# Substitutions in a minibinder against a bacterial nucleoside diphosphate kinase

The starting design is a 79-residue minibinder that rests its β-sheet on the helices of a bacterial nucleoside diphosphate kinase, with one strand running alongside the target's C-terminal tail. All structures and outcomes described here come from computation rather than experiment.

Target sequence: MEYTYIVVKPNADERAERIIEELPCKVEKVALHVSLPREFWESFYVVHRGKSFYEELLDFMSSGNTSHFIGYGDGVIKKVRKAIGATDPSKAEPGTIRAKYGRSITENAIHASDSPSSAHFELSVGLTGLLQYGYIDLKRFMELKERFLGGEEVKHA

Starting design: MISRNEKVENVEELKELIKEAFANGEVAVFAKLPGGIMAIITRYGDRVFLEVFSPDEEEAKEVKKELKEFLKELLKERQ

The two are predicted to dock like this:
Amino acid sequence: MEYTYIVVKPNADERAERIIEELPCKVEKVALHVSLPREFWESFYVVHRGKSFYEELLDFMSSGNTSHFIGYGDGVIKKVRKAIGATDPSKAEPGTIRAKYGRSITENAIHASDSPSSAHFELSVGLTGLLQYGYIDLKRFMELKERFLGGEEVKHA
Amino acid sequence: MISRNEKVENVEELKELIKEAFANGEVAVFAKLPGGIMAIITRYGDRVFLEVFSPDEEEAKEVKKELKEFLKELLKERQ
């Protein structure tokens, strides 16, 4: 089953549920209005390490609340990316999430995974961090992991 | 009682952390290793689960393989 990891960013978090209703997919709510430390975002955005905007992005993401979701369904990664619009809100097509709710290239309202491998990594980091910081419990973590990530049970011979 | 979250310098330190956690009845171990590698070991009932992930998928595979063998041996000792 194709899925994408979705984060409503601090500049738009108070509107998270409205924003999610505009997305063209089924959505599983993971955590609403949670505060995660800079260390979490360092792991989540590790692919951007060394880029000129990396430190600003981490400061922004840890500056306020975020809301976390899993979008799922056929072609969901591409559908959601099209719906959220260009990274720079000033260049996002009218009607997209970023055109409506984005303020700048850094404060651009919403994150969504851009590939199946990114979705897998980001969901793994996201669920792990939400469990680690107490925003979801072990039962919920295992439900989401089994449904979307799968996982390897270790068995003795 | 529930979980622990620690930075460890290598897989051997993580193995020792897992032994301690299991002995204390903890259900989740979160670990950060050098190179951005992260591991989570969870217990759910009598079942044990392992996830290892990092930006370097080959390094994550090697760590996962080593931890998987360790966990198999640890589970045998419980009989």

On the binder's sheet, Phe30 lies against target Thr128, Leu131 and Gln132, and Phe53 against target Phe121, Ser124 and Val125. In strand 4, binder Val48 and Leu50 form backbone hydrogen bonds with Val154 and Glu152 of the tail. Binder Arg47, Lys64 and Lys68 form salt bridges with the tail's glutamates.

Each variant is compared with the incumbent, the best design so far. Substitutions are always in the binder.

## Phe30→Val and Lys72→Arg

Together, Phe30→Val in strand 2 and Lys72→Arg in helix 2 are predicted to be harmless. Valine keeps target Thr128 but no longer reaches Leu131 or Gln132, suggesting that the ring's wider coverage is dispensable. Arginine, like lysine, only grazes the tail. The starting design remains the incumbent.

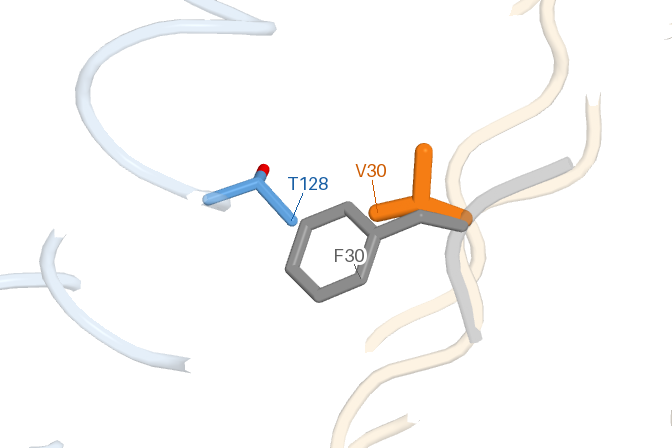
Phe30→Val beside target Thr128, with the old binder overlaid on the new pose; old side chains are gray, new ones orange and target residues blue. The close-ups each come from a single predicted structure, whose polar contacts are dashed; a bond that most other predictions lack is treated as absent in the text.

## Glu51→Tyr and Pro55→Glu

Glu51→Tyr in strand 4, with Pro55→Glu in the following loop, leaves predicted binding about the same. Tyrosine keeps target Lys145, reaches Leu149 and hydrogen-bonds to Ser124, while glutamate adds target Phe121 to Val46. These gains bring no net benefit, and neither substitution is kept.

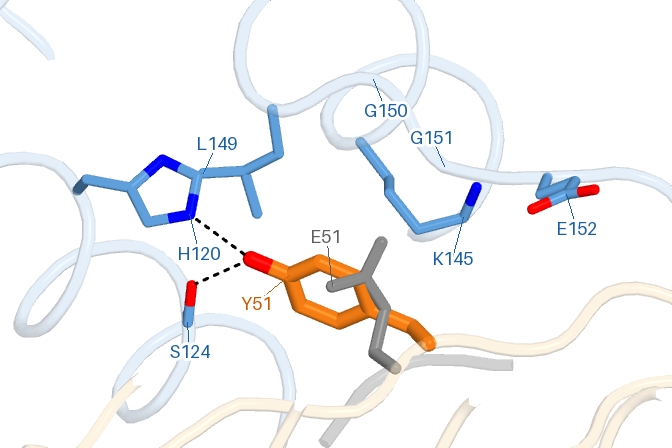
Glu51→Tyr near target Ser124, Lys145 and Leu149.

## Lys32→Tyr, Tyr44→Val and Pro55→Phe

Lys32→Tyr, Tyr44→Val and Pro55→Phe are predicted to be harmless and are not retained. In strand 2, the new tyrosine hydrogen-bonds to the backbone of target Ser43 and meets Phe121, where lysine made little contact. Valine in strand 3 keeps target Met142, but phenylalanine loses proline's contact with target Val46. Gain and loss may cancel.

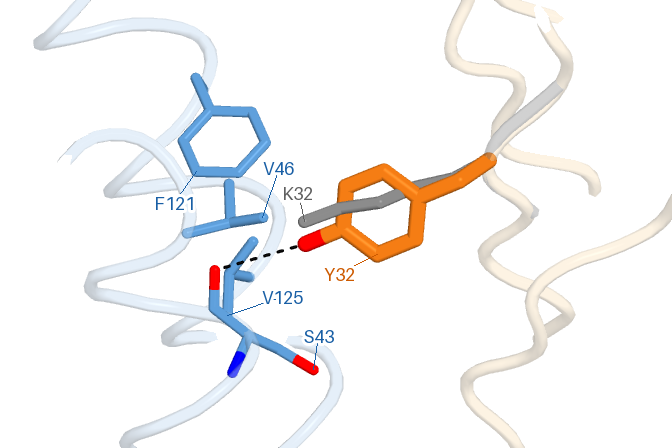
Lys32→Tyr near target Ser43 and Phe121, with the old binder overlaid.

## Phe30→Tyr, Phe49→Met and Leu75→Met

With Phe30→Tyr, Phe49→Met and Leu75→Met, the design is a poorer predicted binder and is set aside. Previously, Phe49 in strand 4 lay against target Met142 and Glu153, and Leu75 in helix 2 against target Val154 and His156. Flexible methionines may support the tail less well, but no reliable pose emerges to show which substitution matters.

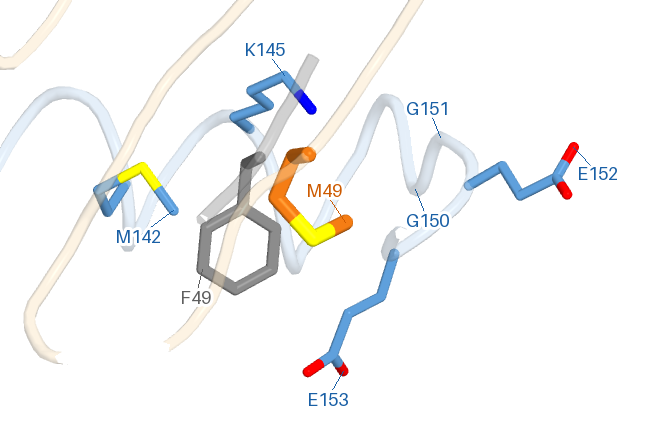
Phe49→Met near target Met142 and Glu153.

## Asn5→Ser and Phe53→Asn

Predicted binding is essentially unchanged by Asn5→Ser in strand 1 and Phe53→Asn in strand 4. Serine preserves the hydrogen bond to target Gln132. Asparagine stays against target Phe121 and gives up Val125 but hydrogen-bonds to Ser124, which may compensate for the missing ring. The incumbent stands.

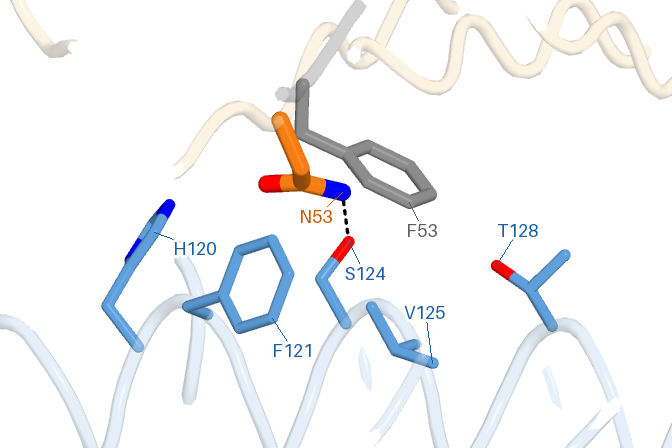
Phe53→Asn near target Phe121, Ser124 and Val125.

## Lys32→Asp, Arg47→Val and Phe53→Ile

Lys32→Asp, Arg47→Val and Phe53→Ile are predicted to destabilize the complex greatly and are rejected. Valine cannot form arginine's salt bridge with target Glu153, aspartate brings negative charge near target Glu39, and branched isoleucine may fit poorly against target Phe121. With no dependable pose, these remain conjectures.

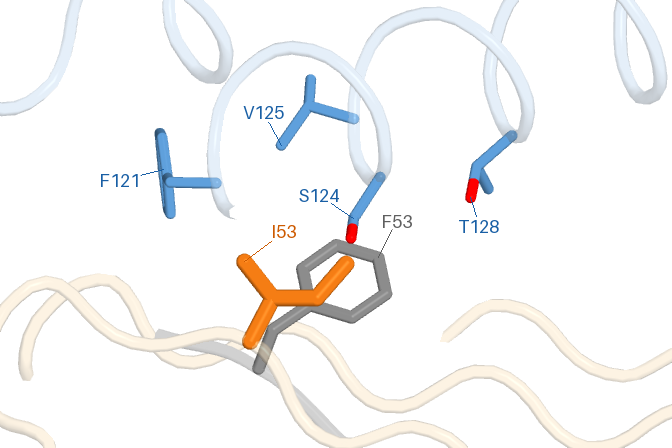
Phe53→Ile near target Phe121, Ser124 and Val125.

## Val48→Asn and Leu50→Asp

The strand 4 pair Val48→Asn and Leu50→Asp yields a much poorer predicted binder, which is discarded. Both original residues pair with the tail through their backbones, and the variant cannot be placed with confidence. Asparagine and aspartate are poor strand formers, and aspartate may also repel target Glu152.

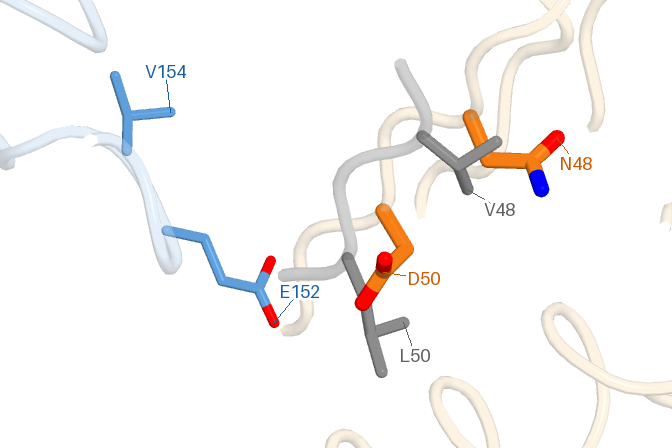
Val48→Asn and Leu50→Asp beside target Glu152 and Val154.

## Phe30→Leu, Val48→Leu and Leu50→Lys

Phe30→Leu, Val48→Leu and Leu50→Lys are predicted to be harmless, though they are not adopted. The backbone bonds to the tail survive, and Lys50 forms a salt bridge with target Glu152 as binder Lys64 loses its own. Leu30 retains only target Thr128. Positions 48 and 50 seem to accept side chains compatible with strand pairing.

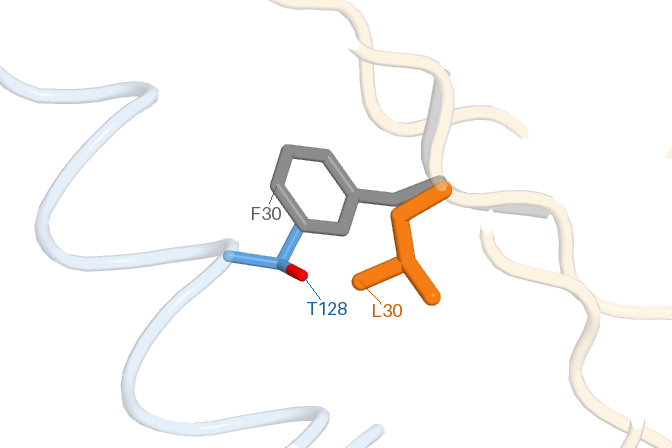
Phe30→Leu beside target Thr128, with the old binder overlaid.

## Arg47→Trp and Pro55→Arg

A variant carrying Arg47→Trp and Pro55→Arg is predicted to bind more weakly and is dropped. Tryptophan removes the charge that paired with target Glu153, and arginine replaces a rigid loop residue that touched target Val46. The pose is too uncertain to separate these effects.

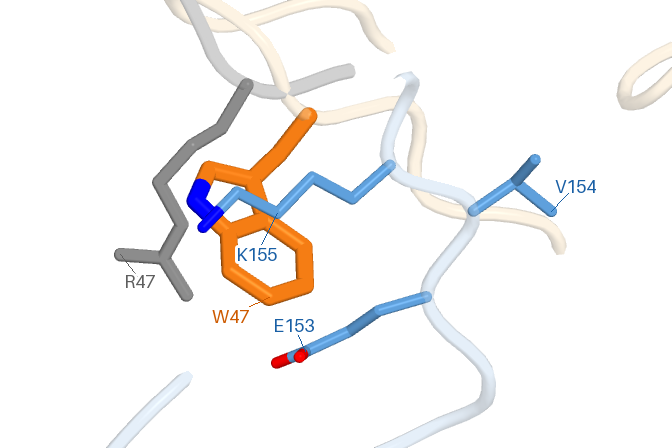
Arg47→Trp near target Glu153, Val154 and Lys155.

## Val27→Thr and Phe30→Trp

Val27→Thr, in a loop, and Phe30→Trp make little difference to predicted binding. Threonine largely withdraws from target Leu138, while tryptophan covers target Thr128 and Leu131 but not Gln132. Extra bulk at position 30 offers no evident advantage, and the incumbent is unchanged.

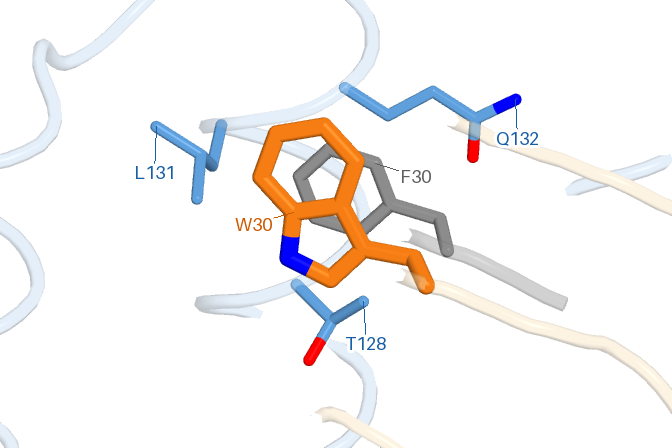
Phe30→Trp near target Thr128, Leu131 and Gln132.

## Lys32→Arg and Tyr44→Asp

The combination of Lys32→Arg and Tyr44→Asp is predicted to be harmless. Arginine turns a glancing contact with target Glu39 into a salt bridge, whereas aspartate loses target Met142, as does binder Phe49. Gains elsewhere, including binder Phe30 against target Phe141, may balance this. Neither substitution goes forward.

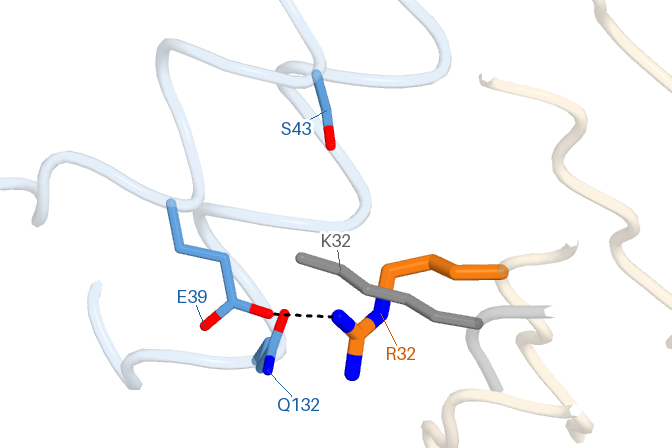
Lys32→Arg near target Glu39 and Ser43.

## Ile40→Asn and Thr42→Val

In strand 3, Ile40→Asn and Thr42→Val are predicted to stabilize the complex greatly. Position 40 leaves target Phe141 and hydrogen-bonds to Thr128. Valine settles against target Leu138, which threonine only brushed. The pair plausibly matches a polar side chain to a hydroxyl and a nonpolar one to a hydrophobic patch, although their shares cannot be separated. Despite losing the salt bridge from binder Arg47 to target Glu153, this variant becomes the incumbent.

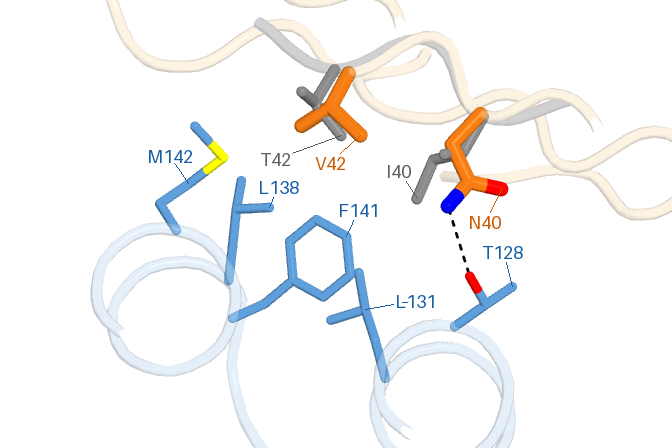
Ile40→Asn and Thr42→Val near target Thr128, Leu138 and Phe141.

## Asn5→Lys and Leu71→Lys

Adding Asn5→Lys and Leu71→Lys is predicted to be harmful, so neither is kept. Lys5 trades the hydrogen bond to target Gln132 for a salt bridge with Glu39. Lys71, in helix 2, still touches target Val154 but places a charge by that nonpolar residue. Binder Leu50 loses its backbone bond to target Glu152, suggesting a loosened tail.

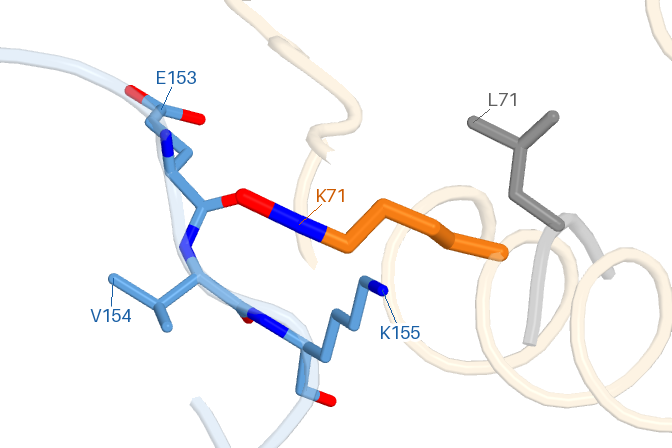
Leu71→Lys beside target Val154.

## Met38→Ile and Lys72→Tyr

With Met38→Ile in strand 3 and Lys72→Tyr, the binder is predicted to bind much more weakly. Position 38 moves from target Ser43 to Phe121, and tyrosine makes firmer contact with target His156. Meanwhile, binder Pro55 loses target Val46, Val47 and Phe121, so that end of the sheet may sit less well. The incumbent is retained.

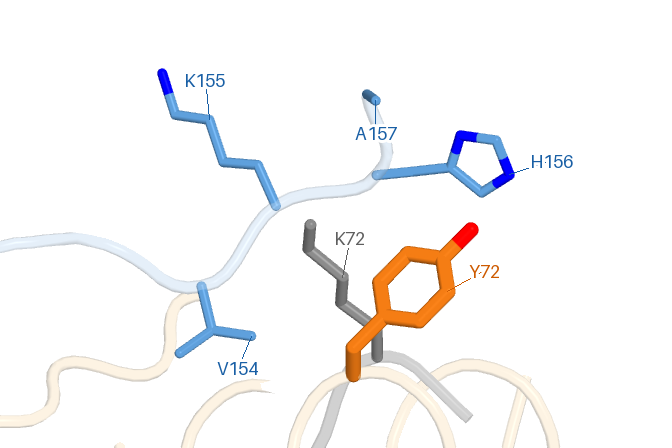
Lys72→Tyr near target Val154, Lys155 and His156.

## Asn5→Ile, Lys7→Glu and Phe30→Thr

Asn5→Ile, Lys7→Glu and Phe30→Thr produce a much better predicted binder, which becomes the incumbent. The pose shifts, and Ile5 leaves target Gln132 for Val125 and Thr128. Glu7 forms a salt bridge with target Arg49, where lysine had no stable partner. Thr30 touches target Ser124 and hydrogen-bonds to Thr128, as binder Asn40 loses that bond.

Binder Ile2 and Ser3 also gain contacts along this helix. Removing the ring may let strand 1 settle against the target, but no substitution can be credited alone.

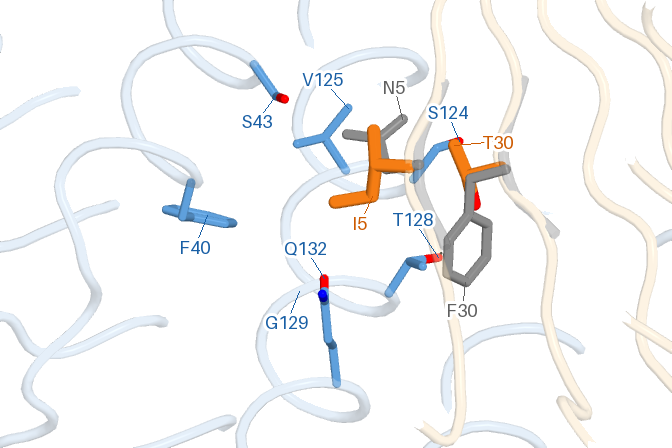
Phe30→Thr and Asn5→Ile near target Ser124, Val125 and Thr128, with the old binder overlaid.

## Ile2→Asn, Lys32→Arg and Lys76→Arg

Ile2→Asn, Lys32→Arg and Lys76→Arg are predicted to be harmful and are not adopted. Near the N-terminus, asparagine largely gives up isoleucine's contacts with target Leu131 and Gln132. Arg32, tolerated in the earlier pose, keeps target Val46 and Phe121 but now lies near the like charge of Arg49. These costs may outweigh the new hydrogen bond from Arg76, in helix 2, to target His156.

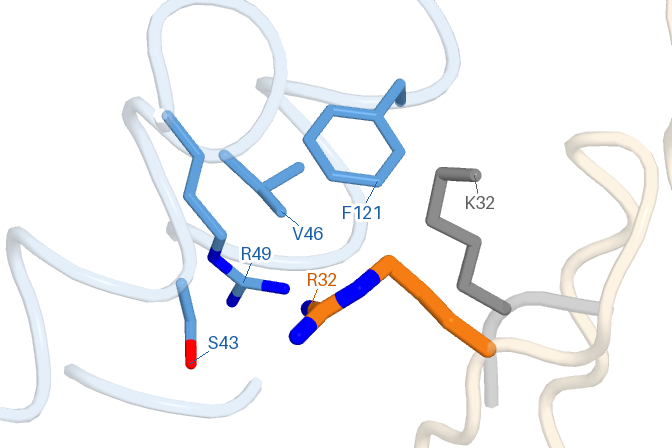
Lys32→Arg near target Val46, Arg49 and Phe121.

## Ser3→Gly and Phe49→Tyr

Together, Ser3→Gly and Phe49→Tyr are predicted to destabilize the complex greatly. Glycine loses serine's hydrogen bonds to the backbone of target Thr128 and Gln132, while tyrosine keeps target Met142 and Glu153. Binder Ile5 and Glu7 also lose their previous partners. This points to a dislodged strand 1, although the added hydroxyl may contribute. The incumbent stands.

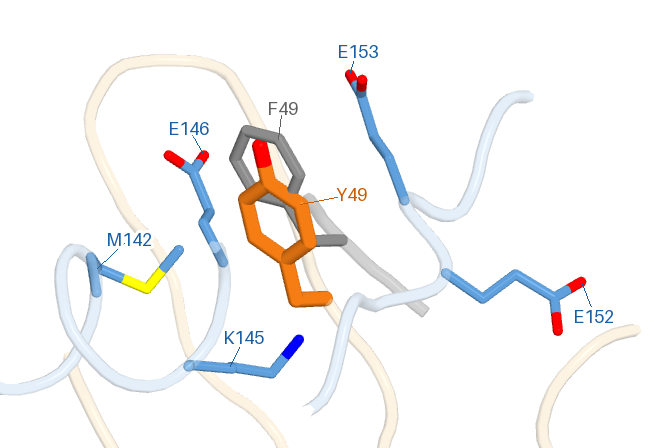
Phe49→Tyr near target Met142 and Glu153.

## Arg47→Met, Glu51→Tyr and Gln79→Gly

A much poorer predicted binder results from Arg47→Met, Glu51→Tyr and Gln79→Gly, and it is rejected. Methionine forfeits the incumbent's salt bridge with target Glu153, tyrosine loses glutamate's hydrogen bond to target His120, and the terminal glycine releases target His156. The pose shifts, breaking contacts at binder Ile2 and Ser3. Tyr51 was tolerated earlier, so any cost it carries probably depends on context.

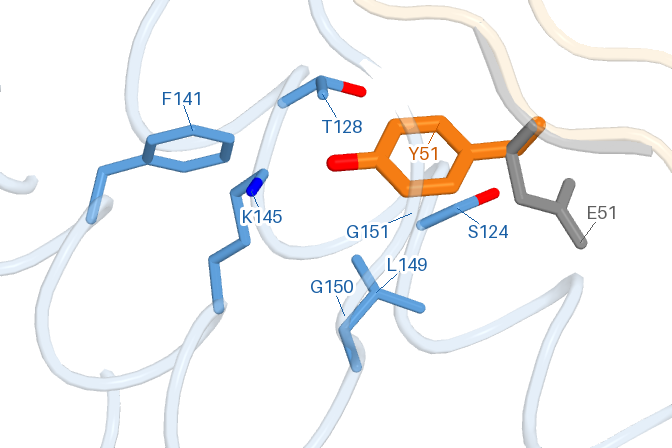
Glu51→Tyr near target Ser124, Leu149 and Gly151, with the old binder overlaid.

## Ile5→Asn, Thr30→Met and Tyr44→Asp

The variant with Ile5→Asn, Thr30→Met and Tyr44→Asp is predicted to bind much more weakly and is not kept. Asn5 leaves target Val125 and Thr128 to hydrogen-bond with Ser43. Met30 touches target Thr128 without threonine's hydrogen bond, while Asp44 puts a charge against target Leu138 and Met142. The pose shifts and binder Ser3 loses its hydrogen bonds, again suggesting that strand 1 is displaced.

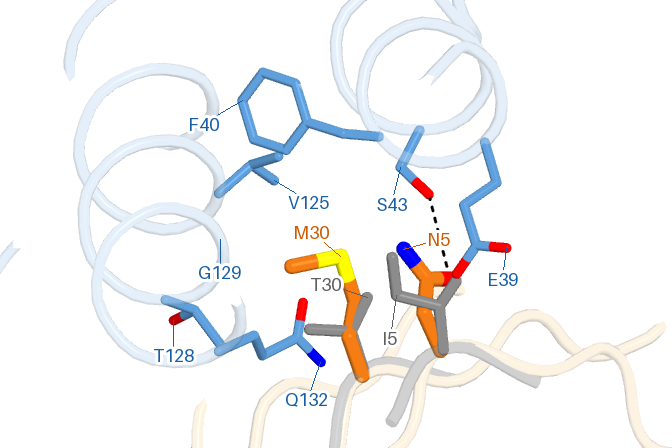
Ile5→Asn and Thr30→Met near target Ser43, Val125 and Thr128, with the old binder overlaid.

## The final design and the target's preferences

The best design carries Asn5→Ile, Lys7→Glu, Phe30→Thr, Ile40→Asn and Thr42→Val. It is predicted to bind much more tightly than the starting design, with a confidently modelled interface.

Final design: MISRIEEVENVEELKELIKEAFANGEVAVTAKLPGGIMANIVRYGDRVFLEVFSPDEEEAKEVKKELKEFLKELLKERQ

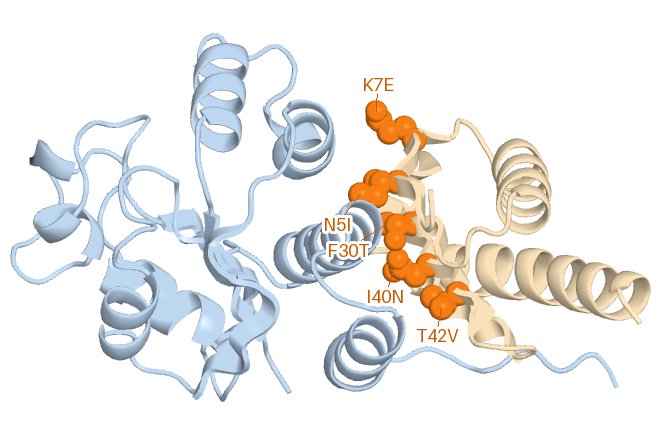
The final complex, with the target pale blue, the binder pale orange and side chains that differ from the start as orange spheres.

Along the target's helices, the predictions favor compact side chains matched to the local polarity. Binder Thr30 and Asn40 hydrogen-bond to target Thr128 and Ser124, respectively, while nonpolar Val42 meets target Phe141, Met142 and Lys145. At the binder's N-terminus, they favor hydrophobic residues at positions 2 and 5 against target Leu131 and Val125, serine at 3 to bond with the target backbone, and an acid at 7 facing target Arg49.

At the tail, the predictions favor intact backbone pairing through binder positions 48 and 50, with phenylalanine between them against target Met142. Basic residues at binder positions 47 and 68 complement target Glu153 and Glu152, and leucines at 71 and 75 cover target Val154.

Because the substitutions come in groups, the cautions are inferences. The predictions disfavor poor strand formers beside the tail, loss of the charge at binder position 47, arginine near target Arg49, and changes that unseat strand 1. Larger aromatic side chains and extra contacts do not by themselves ensure tighter predicted binding.